Designing an antibody against a DUF4160 protein

The target is a DUF4160 domain-containing protein from Hyphomicrobiales: MPTIFEWKGWKFLFFSLDRGEPPHVHVRKDRKELKLWLDPVRVAYNRRVPDHEVNAIVDVVNEHQKEFVDAWNRYFG

The starting antibody Fv, its residues marked HC (heavy chain) or LC (light chain) and numbered sequentially along each, is: VH: QVQLVQSGAEVKKPGSSVKVSCKASGYTFDDSLFSWVRQAPGQGLEWIGGIWAGSGVTNYNAKFQGRVTITVDKSTTTAYMELSSLRSEDTAVYFCARIHPLTPGEPFDVWGQGTTVTVSS VL: DIQMTQSPSSLSASVGDRVTITCKASQSVDYELAWYQQKPGKAPKFLIYAADELASGVPDRFSGSGSGTDFTLTISSLQPEDFATYFCQQSDDLPLTFGQGTKLEIK

Folding the sequences together gives this model.
């Protein structure tokens, strides 16, 4: 499970089993998790992440969208 | 209500192949990973591999790479596992199970009833 | 491969007992851990996902805890229908791997 990015204690990562899904990223801190599709960026599921943190994380993912898609393609490609 | 219904028991000779089916109902087939897990008599559970039904991408346990083929037929919402070059140690109950990508932790949340495959000479 | 080791391998307990089963991963799996119950001749039944989330329809006497490498399944008050073998399973990395199982026998 590679961590591809970190931001304010949040880890952004891929799982090996996810090969074959559309590009996405898991964003985790403690017991909080957000799964985000990357193309386009939208929430797949939210586990215990308050709305203001969801909004901030979505902004970060949008800012790095190309980088994350490129990382996905390198890791699973 | 989600269900996985598998094909019936098989008795095979060493060196032959077996193909087990797993019919899915009660949900959107294309969103899920369908996996095969086997259990030899008195033993634990062993993941064989799986297929993402939407993309057709497979992931195999290296132990079975080269002997197993996992496929889907979207028109019948059925997953298949074919295991070739059978040996007596392949005698087991073969389960299909699914993972839904929207469930955190990606557990096997639905299981088929199992298909007994017996390999004997 | 990530090895999952359960303790104990088997145990006997009485109805009403509190039972604890542990699962240890050979490397961190974060909280990518599920628990299953399997009765003889049946398919495994999904109990817990994400280490501590109870599956729909599972009685609240079942609970899970842990993260990283050390995980626990607890049955707070054992019932006769809880006789089964219990497996943990990690989904952090491929191949997906299961613990060897814990056989729970009711006295």
């Amino acid at each position: 499970m590679p961590t591809i990015f970190e931001w304010k204690g949040w880890k952004f990562l891929f799982f090996s089993l996810d090969r074959g899904e559309p590009p996405h990223v898991h964003v985790r801190k403690d017991r909080k998790e957000l799964k985000l599709w990357l193309d386009p960026v939208r929430v797949a599921y939210n586990r215990r992440v308050p709305d203001h943190e969801v909004n901030a994380i979505v902004d970060v993912v949008n800012e790095h969208q190309k980088e994350f898609v490129d990382a996905w393609n390198r890791y699973f490609g | 209500q989600v269900q996985l219904v598998q094909s019936g028991a098989e008795v095979k000779k060493p060196g032959s192949s077996v193909k087990v089916s797993c019919k899915a109902s009660g949900y959107t087939f294309d969103d899920s990973l369908f996996s095969w897990v086997r259990q030899a008599p008195g033993q634990g559970l062993e993941w064989i591999g799986g297929i993402w039904a939407g993309s057709g991408v497979t992931n195999y346990n290296a132990k079975f790479q080269g002997r197993v083929t996992i496929t889907v037929d979207k028109s019948t919402t059925t997953a298949y596992m074919e295991l070739s070059s059978l040996r007596s140690e392949d005698t087991a109950v073969y389960f299909c199970a699914r993972i839904h990508p929207l469930t955190p932790g990606e557990p096997f949340d639905v299981w088929g009833q199992g298909t007994t495959v017996t390999v004997s000479s | 491969d990530i090895q999952m080791t359960q303790s104990p391998s088997s145990l006997s307990a009485s109805v009403g007992d509190r039972v604890t089963i542990t699962c240890k991963a050979s490397q961190s799996v974060d909280y990518e851990l599920a628990w299953y119950q399997q009765k003889p001749g049946k398919a495994p039944k999904f109990l817990i996902y994400a280490a501590d989330e109870l599956a729909s329809g599972v009685p609240d006497r079942f609970s899970g805890s842990g993260s990283g490498t050390d995980f626990t399944l607890t049955i707070s008050s054992l019932q006769p229908e809880d006789f089964a073998t219990y497996f943990c399973q990690q989904s952090d990395d491929l191949p997906l791997t299961f613990g060897q199982g814990t056989k729970l026998e009711i006295k």

All structures and outcomes here are model predictions, so experiments might tell a different story.

The first mutant, HC N59W/I99V, ranks far lower than the starting design, which remains the template. HC Asn59 only grazes the target's Ser16, Leu17 and Arg19, whereas tryptophan rests against Leu17 and Arg19. Shortening HC Ile99 to valine removes a faint contact with target Leu17. The bulky ring may suit this spot poorly, or the isoleucine may support its own loop, but the contacts alone do not explain so large a drop.

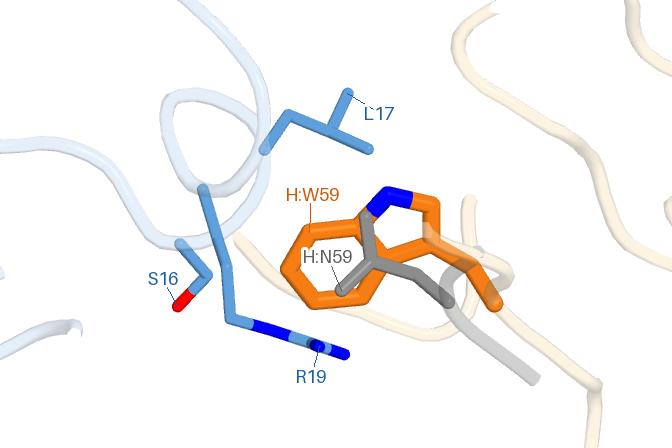
HC N59W, with the old side chain in gray, the new one in orange, and target Ser16, Leu17 and Arg19 in blue. Each close-up shows one of several predicted models, with close polar atoms joined by dashes; the description keeps to bonds found in a majority of the models.

Pairing HC L33I with LC L94F gives a lower rank. Both original leucines lie against target Leu17. HC Ile33 meets target Glu21 instead, while LC Phe94 keeps Leu17 but gives up target Ser16. HC Trp52 also loses its hydrogen bond to the Leu17 backbone. The fit around this target leucine seems to depend on shape as well as hydrophobicity.

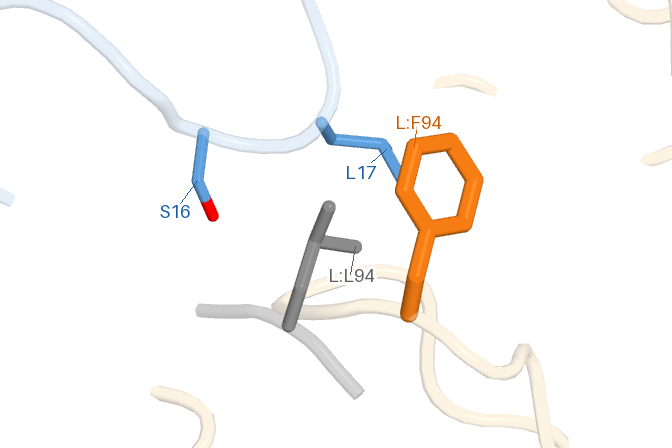
LC L94F beside target Ser16 and Leu17.

HC G56D/N59D ranks higher and becomes the template. Where asparagine made only glancing contact, HC Asp59 forms a salt bridge with target Arg19. HC position 56 has no lasting contact with the target before or after. The new charge pair is the likeliest source of the gain, which comes even though HC Trp52 loses a hydrogen bond to the Arg19 backbone, but either swap could contribute.

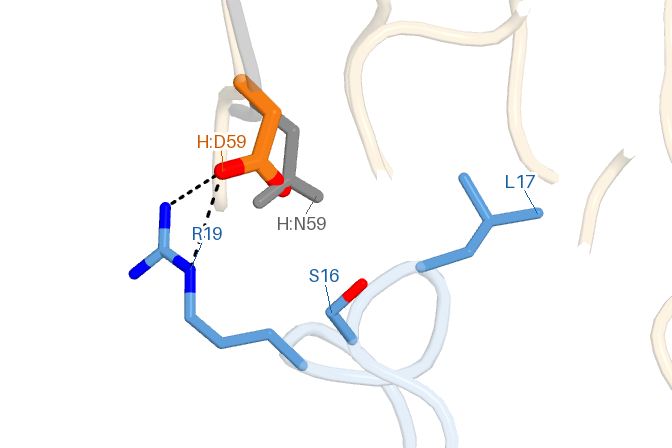
HC N59D with target Ser16, Leu17 and Arg19.

With HC E106K and LC D30L, the design ranks higher again, and both swaps join the template. HC Glu106 sat close to the target's Asp18 and Glu21, an acid among acids. Lysine forms salt bridges with them and still touches target Leu17, though it lies near target Lys35. LC Leu30 trades the aspartate's salt bridge to target Arg28 for contact with Phe15, while staying against Met1. Turning repulsion into attraction probably helps, and the nonpolar contact may too.

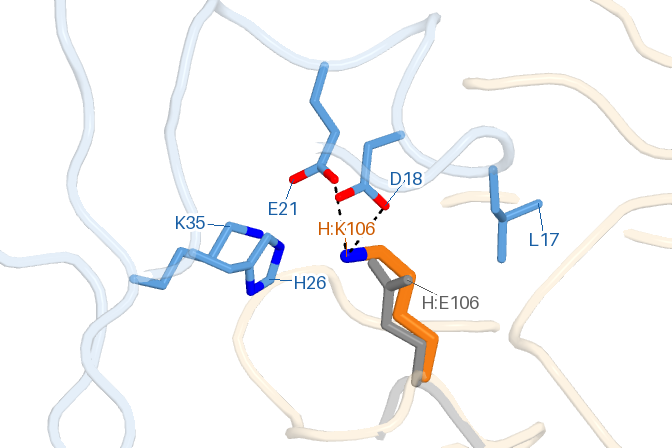
HC E106K among target Leu17, Asp18, Glu21 and Lys35.

Next comes HC W52R/K106Y, which ranks lower than the template. HC Arg52 keeps the tryptophan's contacts and adds a salt bridge to target Glu21 and a hydrogen bond to the Arg19 backbone. HC Tyr106 replaces the lysine's salt bridges with hydrogen bonds to target Asp18, His26 and Lys35. A neutral ring may be a poor substitute for a positive charge beside this acidic patch.

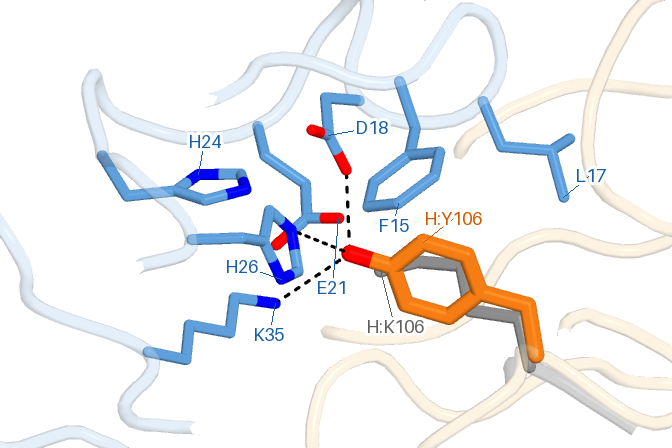
HC K106Y with nearby target residues, including Asp18, Glu21, His26 and Lys35.

HC D59N together with LC D92Y ranks about level, so the template stays. Restoring HC Asn59 reduces the salt bridge with target Arg19 to a hydrogen bond. LC Asp92 hardly reached the target, but tyrosine lies against its Met1 and Phe15 and hydrogen bonds to the Met1 backbone. A loss and a gain may cancel, or neither swap may matter much.

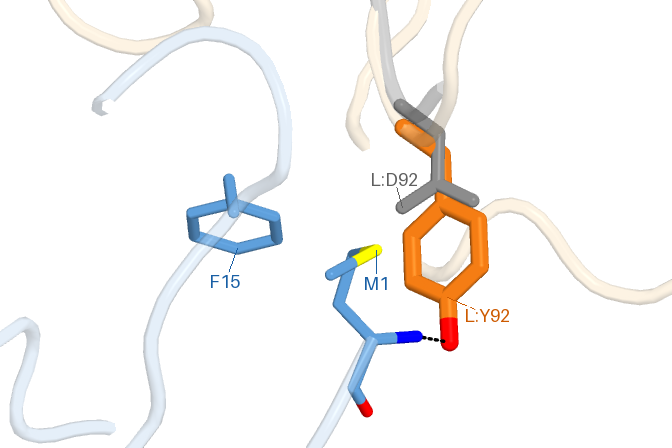
LC D92Y next to target Met1 and Phe15.

The rank is also essentially unchanged for LC Y31E/E53I, and the pair is not kept. LC Tyr31 leaned on target Arg28 and hydrogen bonded to it; glutamate makes a salt bridge there and touches target Arg31. LC Ile53 stays against target Arg47 but cannot keep the glutamate's salt bridges to Arg47 and Arg48. LC Glu32 loses its own bridge to Arg28, so charge pairing gained in one place is plausibly offset elsewhere.

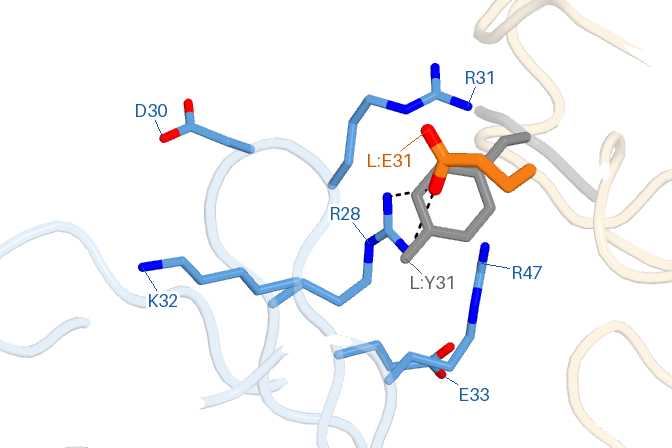
LC Y31E near target Arg28, Arg31, Glu33 and Arg47.

HC W52R/P104E roughly ties with the template and is set aside. HC Arg52 again preserves the tryptophan's contacts and pairs with target Glu21, but HC Lys106 loses its bridge to that same residue. HC Pro104 lay against target Tyr45 and Arg47; glutamate keeps only Arg47 and approaches the like charge of target Glu33. Since W52R is tolerated here, K106Y looks the likelier cause of the earlier drop.

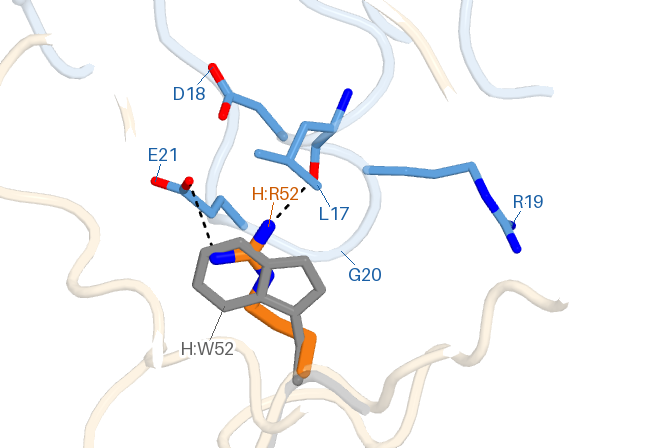
HC W52R alongside the target stretch from Leu17 to Glu21.

Combining HC K106R with LC L30D leaves the rank about where it was, and the template stands. Like lysine, HC Arg106 pairs with target Asp18. It loses the bridge to Glu21, gains contacts with Phe15 and His26, and comes near the target's positive Arg28. LC Asp30 gives up Phe15 and recovers its salt bridge to Arg28. The result is consistent with either positive side chain serving at HC position 106.

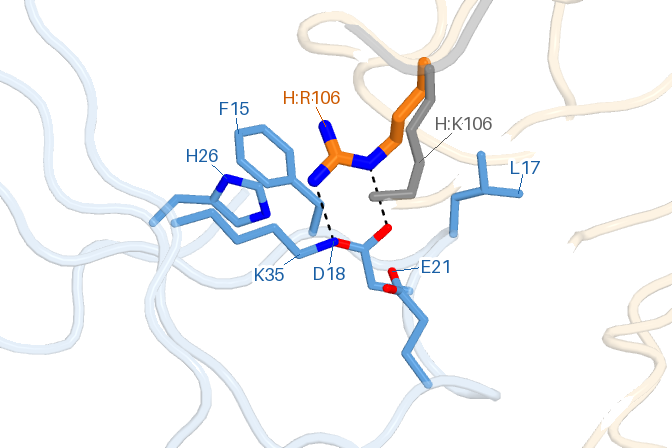
HC K106R amid target Phe15, Leu17, Asp18, Glu21 and His26.

The mutant LC E32I/D93Y ranks lower. LC Ile32 still touches target Phe15 but lacks the glutamate's salt bridge to Arg28. LC Asp93 hydrogen bonded to target Ser16, whereas tyrosine merely brushes Ser16 and Met1, and the neighboring LC Leu94 slips off target Leu17. Polar interactions disappear with little new packing in return, which probably accounts for the result.

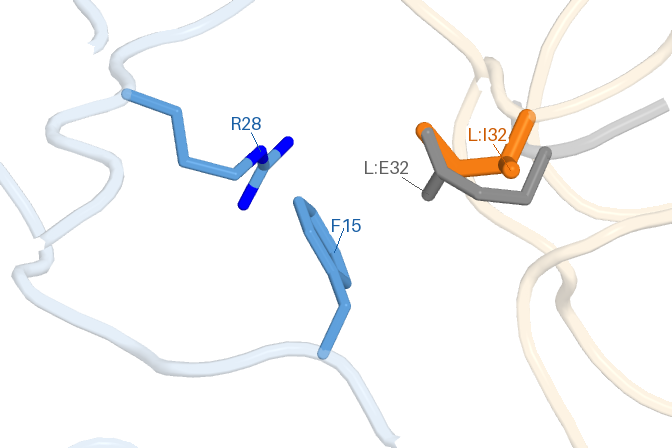
LC E32I beside target Phe15 and Arg28.

HC P101Y/L102V also ranks below the template. HC Tyr101 keeps the proline's contact with target Glu21 and its backbone hydrogen bond to Lys35, and extends to Pro22 and Trp37. HC Leu102 rested on target Ala44, which the shorter valine scarcely reaches. The added aromatic contact may not make up for that lost reach, or for the stiffness proline gives a loop.

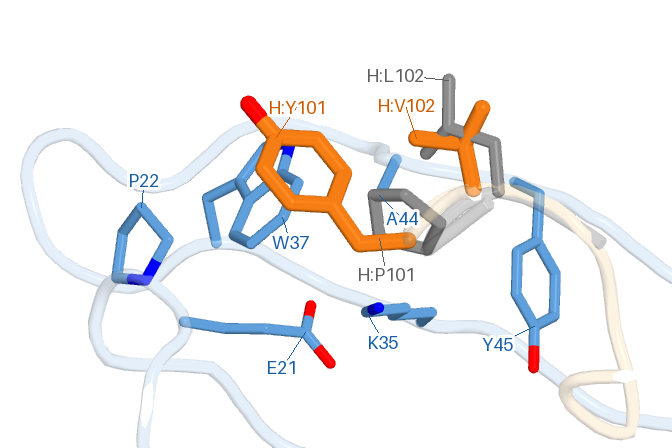
HC P101Y/L102V with target Glu21, Pro22, Lys35, Trp37, Ala44 and Tyr45.

Swapping in HC P104V and LC E53I lowers the rank. HC Val104 retains the proline's contact with target Tyr45 but not with Arg47. LC Ile53 again touches Arg47 while forfeiting the salt bridges to it and to target Arg48. Both swaps take something from the same basic patch, and this time no new charge pair is there to compensate.

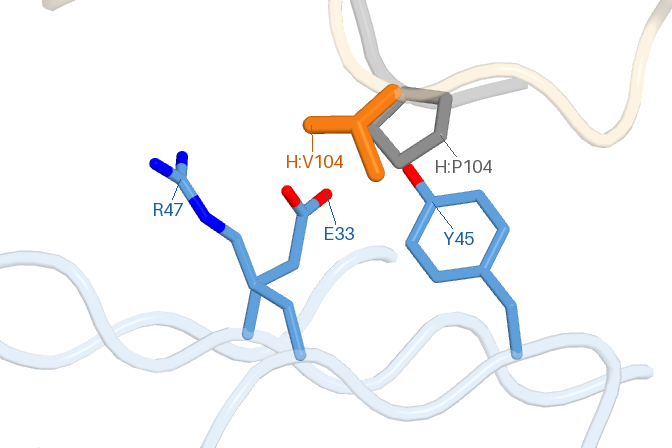
HC P104V near target Glu33, Tyr45 and Arg47.

HC S55L plus LC D92M comes out lower as well. HC Ser55 hydrogen bonds to the backbone of target Gly20; leucine has no hydroxyl to offer and only skims that loop. LC Met92 settles against target Met1 and Phe15, which the aspartate hardly touched. The missing hydrogen bond is the visible cost, suggesting that a small polar residue suits this exposed backbone.

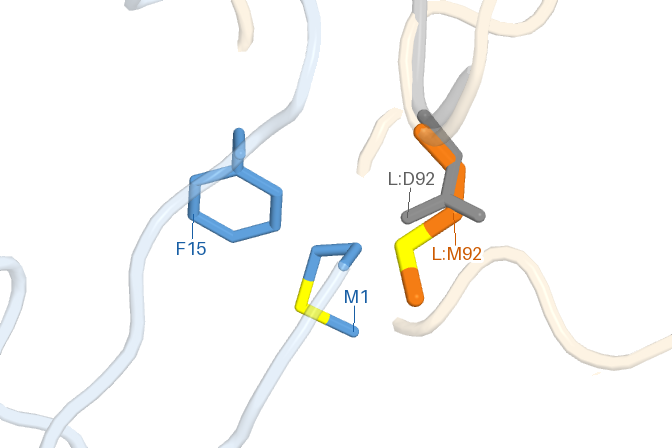
LC D92M next to target Met1 and Phe15.

A mutant carrying HC L33Y and LC Y31E ranks higher and takes over as the template. HC Tyr33 sits against target Leu17, as the leucine did. LC Glu31 replaces the tyrosine's hydrogen bond and packing at target Arg28 with salt bridges to Arg28 and Arg31, and LC Leu30 now reaches Arg28 too. Unlike the earlier Y31E mutant, this one retains LC Glu53. An extra acid facing the target's arginines is a plausible benefit, though HC Tyr33 may share the credit.

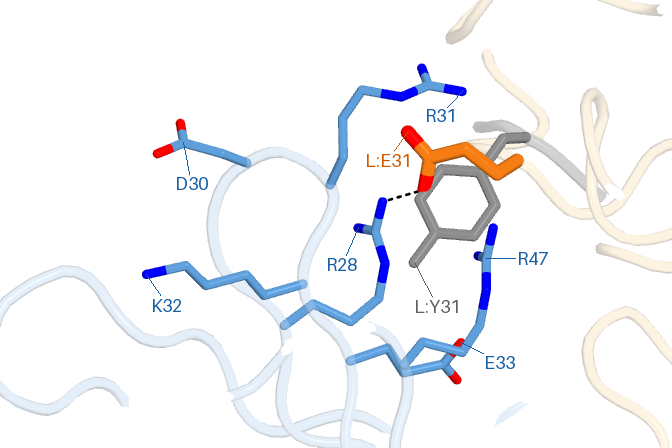
LC Y31E with target Arg28, Arg31, Glu33 and Arg47.

Against this template, HC P101S/T103G ranks lower. HC Ser101 preserves the backbone hydrogen bond to target Lys35 and adds a hydrogen bond to Glu21, while HC position 103 only grazes target Tyr45 either way. Farther off, LC Leu30 loses target Arg28 and LC Leu94 loses target Leu17. The local contacts do not explain the drop, but removing a proline and adding a glycine could make the loop too flexible.

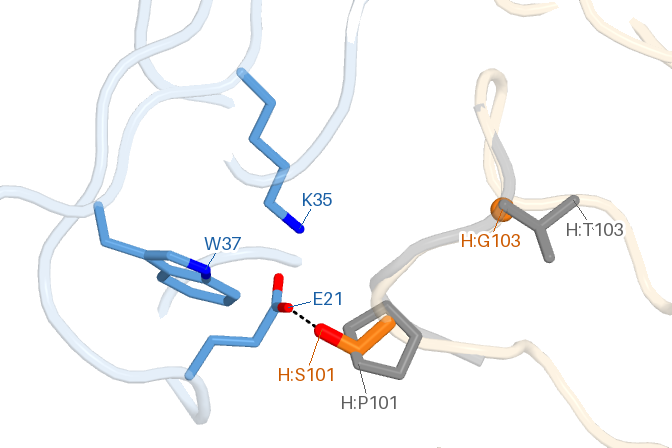
HC P101S/T103G beside target Glu21, Lys35 and Trp37.

HC Y33L with LC L30D, restoring two starting residues, ranks lower. HC position 33 touches target Leu17 with either side chain. LC Asp30 forms a salt bridge to target Arg28 and touches Met1, in place of the leucine's packing against Phe15 and Arg28. Because LC Glu31 is still present, the result suggests that HC Tyr33, LC Leu30 or both have value of their own.

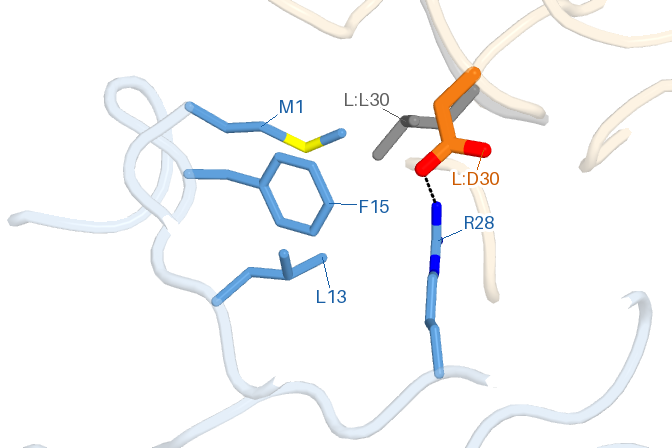
LC L30D among target Met1, Leu13, Phe15 and Arg28.

The combination of HC L102V and LC D92W ranks below the template. Where aspartate made little contact, LC Trp92 spreads over target Met1, Leu13 and Phe15 and makes a backbone hydrogen bond to Ser16. Yet HC Val102 again loses the leucine's hold on target Ala44, LC Leu30 leaves Phe15, and LC Leu94 leaves Ser16 and Leu17. The large ring may gain its contacts at its neighbors' expense.

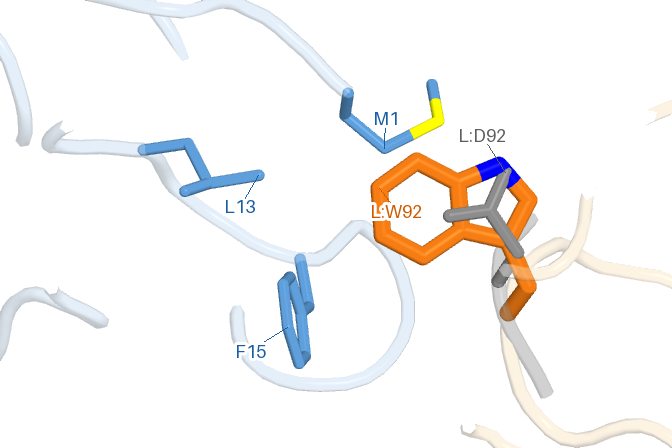
LC D92W with target Met1, Leu13 and Phe15.

HC P101E/P104Y yields a lower rank. HC Glu101 keeps the backbone hydrogen bond to target Lys35 and gains contact with Glu21 and Trp37, but puts a negative charge beside Glu21. HC Tyr104 adds target Glu33 to the proline's contacts with Tyr45 and Arg47, while LC Asp52 loses its salt bridge to target Arg48. Charge repulsion and the removal of both prolines are reasonable suspects.

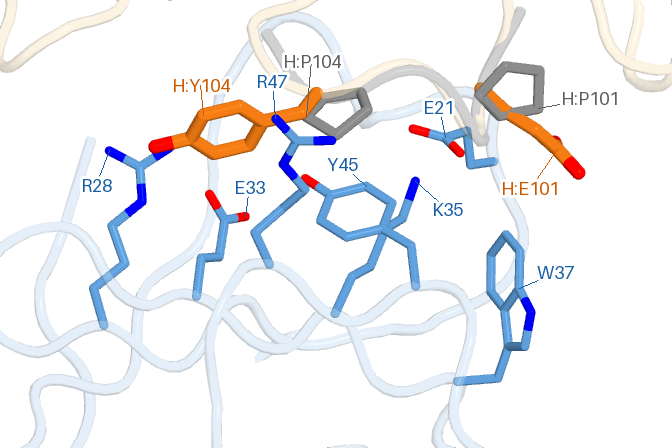
HC P101E/P104Y near target Glu21, Glu33, Lys35, Trp37, Tyr45 and Arg47.

The best design overall carries HC L33Y/G56D/N59D/E106K and LC D30L/Y31E. It ranks far higher than the start, and its interface is predicted with confidence.

Its sequence is: VH: QVQLVQSGAEVKKPGSSVKVSCKASGYTFDDSYFSWVRQAPGQGLEWIGGIWAGSDVTDYNAKFQGRVTITVDKSTTTAYMELSSLRSEDTAVYFCARIHPLTPGKPFDVWGQGTTVTVSS VL: DIQMTQSPSSLSASVGDRVTITCKASQSVLEELAWYQQKPGKAPKFLIYAADELASGVPDRFSGSGSGTDFTLTISSLQPEDFATYFCQQSDDLPLTFGQGTKLEIK

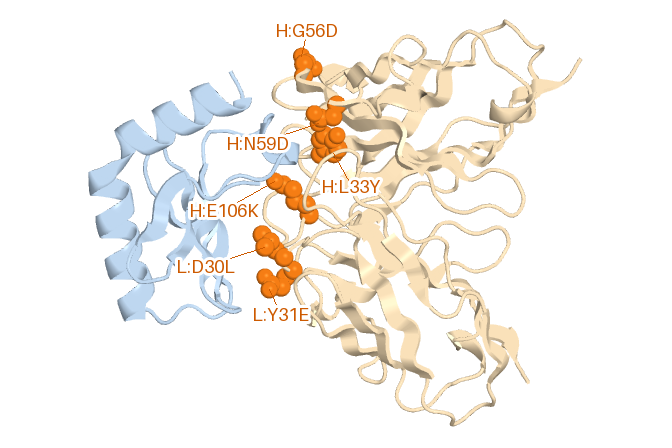
The whole final complex, with the target in pale blue, the binder in pale orange and the side chains that differ from the start as orange spheres.

The predictions favor a binder that matches this target's charges patch by patch. The target's Arg28, Arg31, Arg47 and Arg48 call for an acidic light chain surface, supplied by LC Glu31, LC Asp52 and LC Glu53. Target Asp18 and Glu21 suit a positive residue at HC position 106, with arginine a possible alternative to lysine. Target Arg19 pairs with HC Asp59, although asparagine is tolerated there alongside LC Tyr92.

Between the charges, the models favor well-fitted packing: HC Tyr33 and LC Leu94 around target Leu17, LC Leu30 and LC Glu32 at Phe15, HC Leu102 on Ala44, and HC Pro104 against Tyr45 and Arg47. HC Trp52 and HC Ser55 supply hydrogen bonds to the target backbone, and LC Asp93 bonds to target Ser16.

Because the swaps come in pairs, these single-position preferences are inferences. On that basis, the predictions argue against putting acids near target Glu21, shortening HC Leu102, replacing HC Pro101 or HC Pro104, and exchanging polar partners for hydrophobic side chains that gain no new packing. They also give little reason to add bulk for its own sake, since large residues at HC position 59 and LC position 92 touch more of the target, yet no mutant carrying them ranks higher.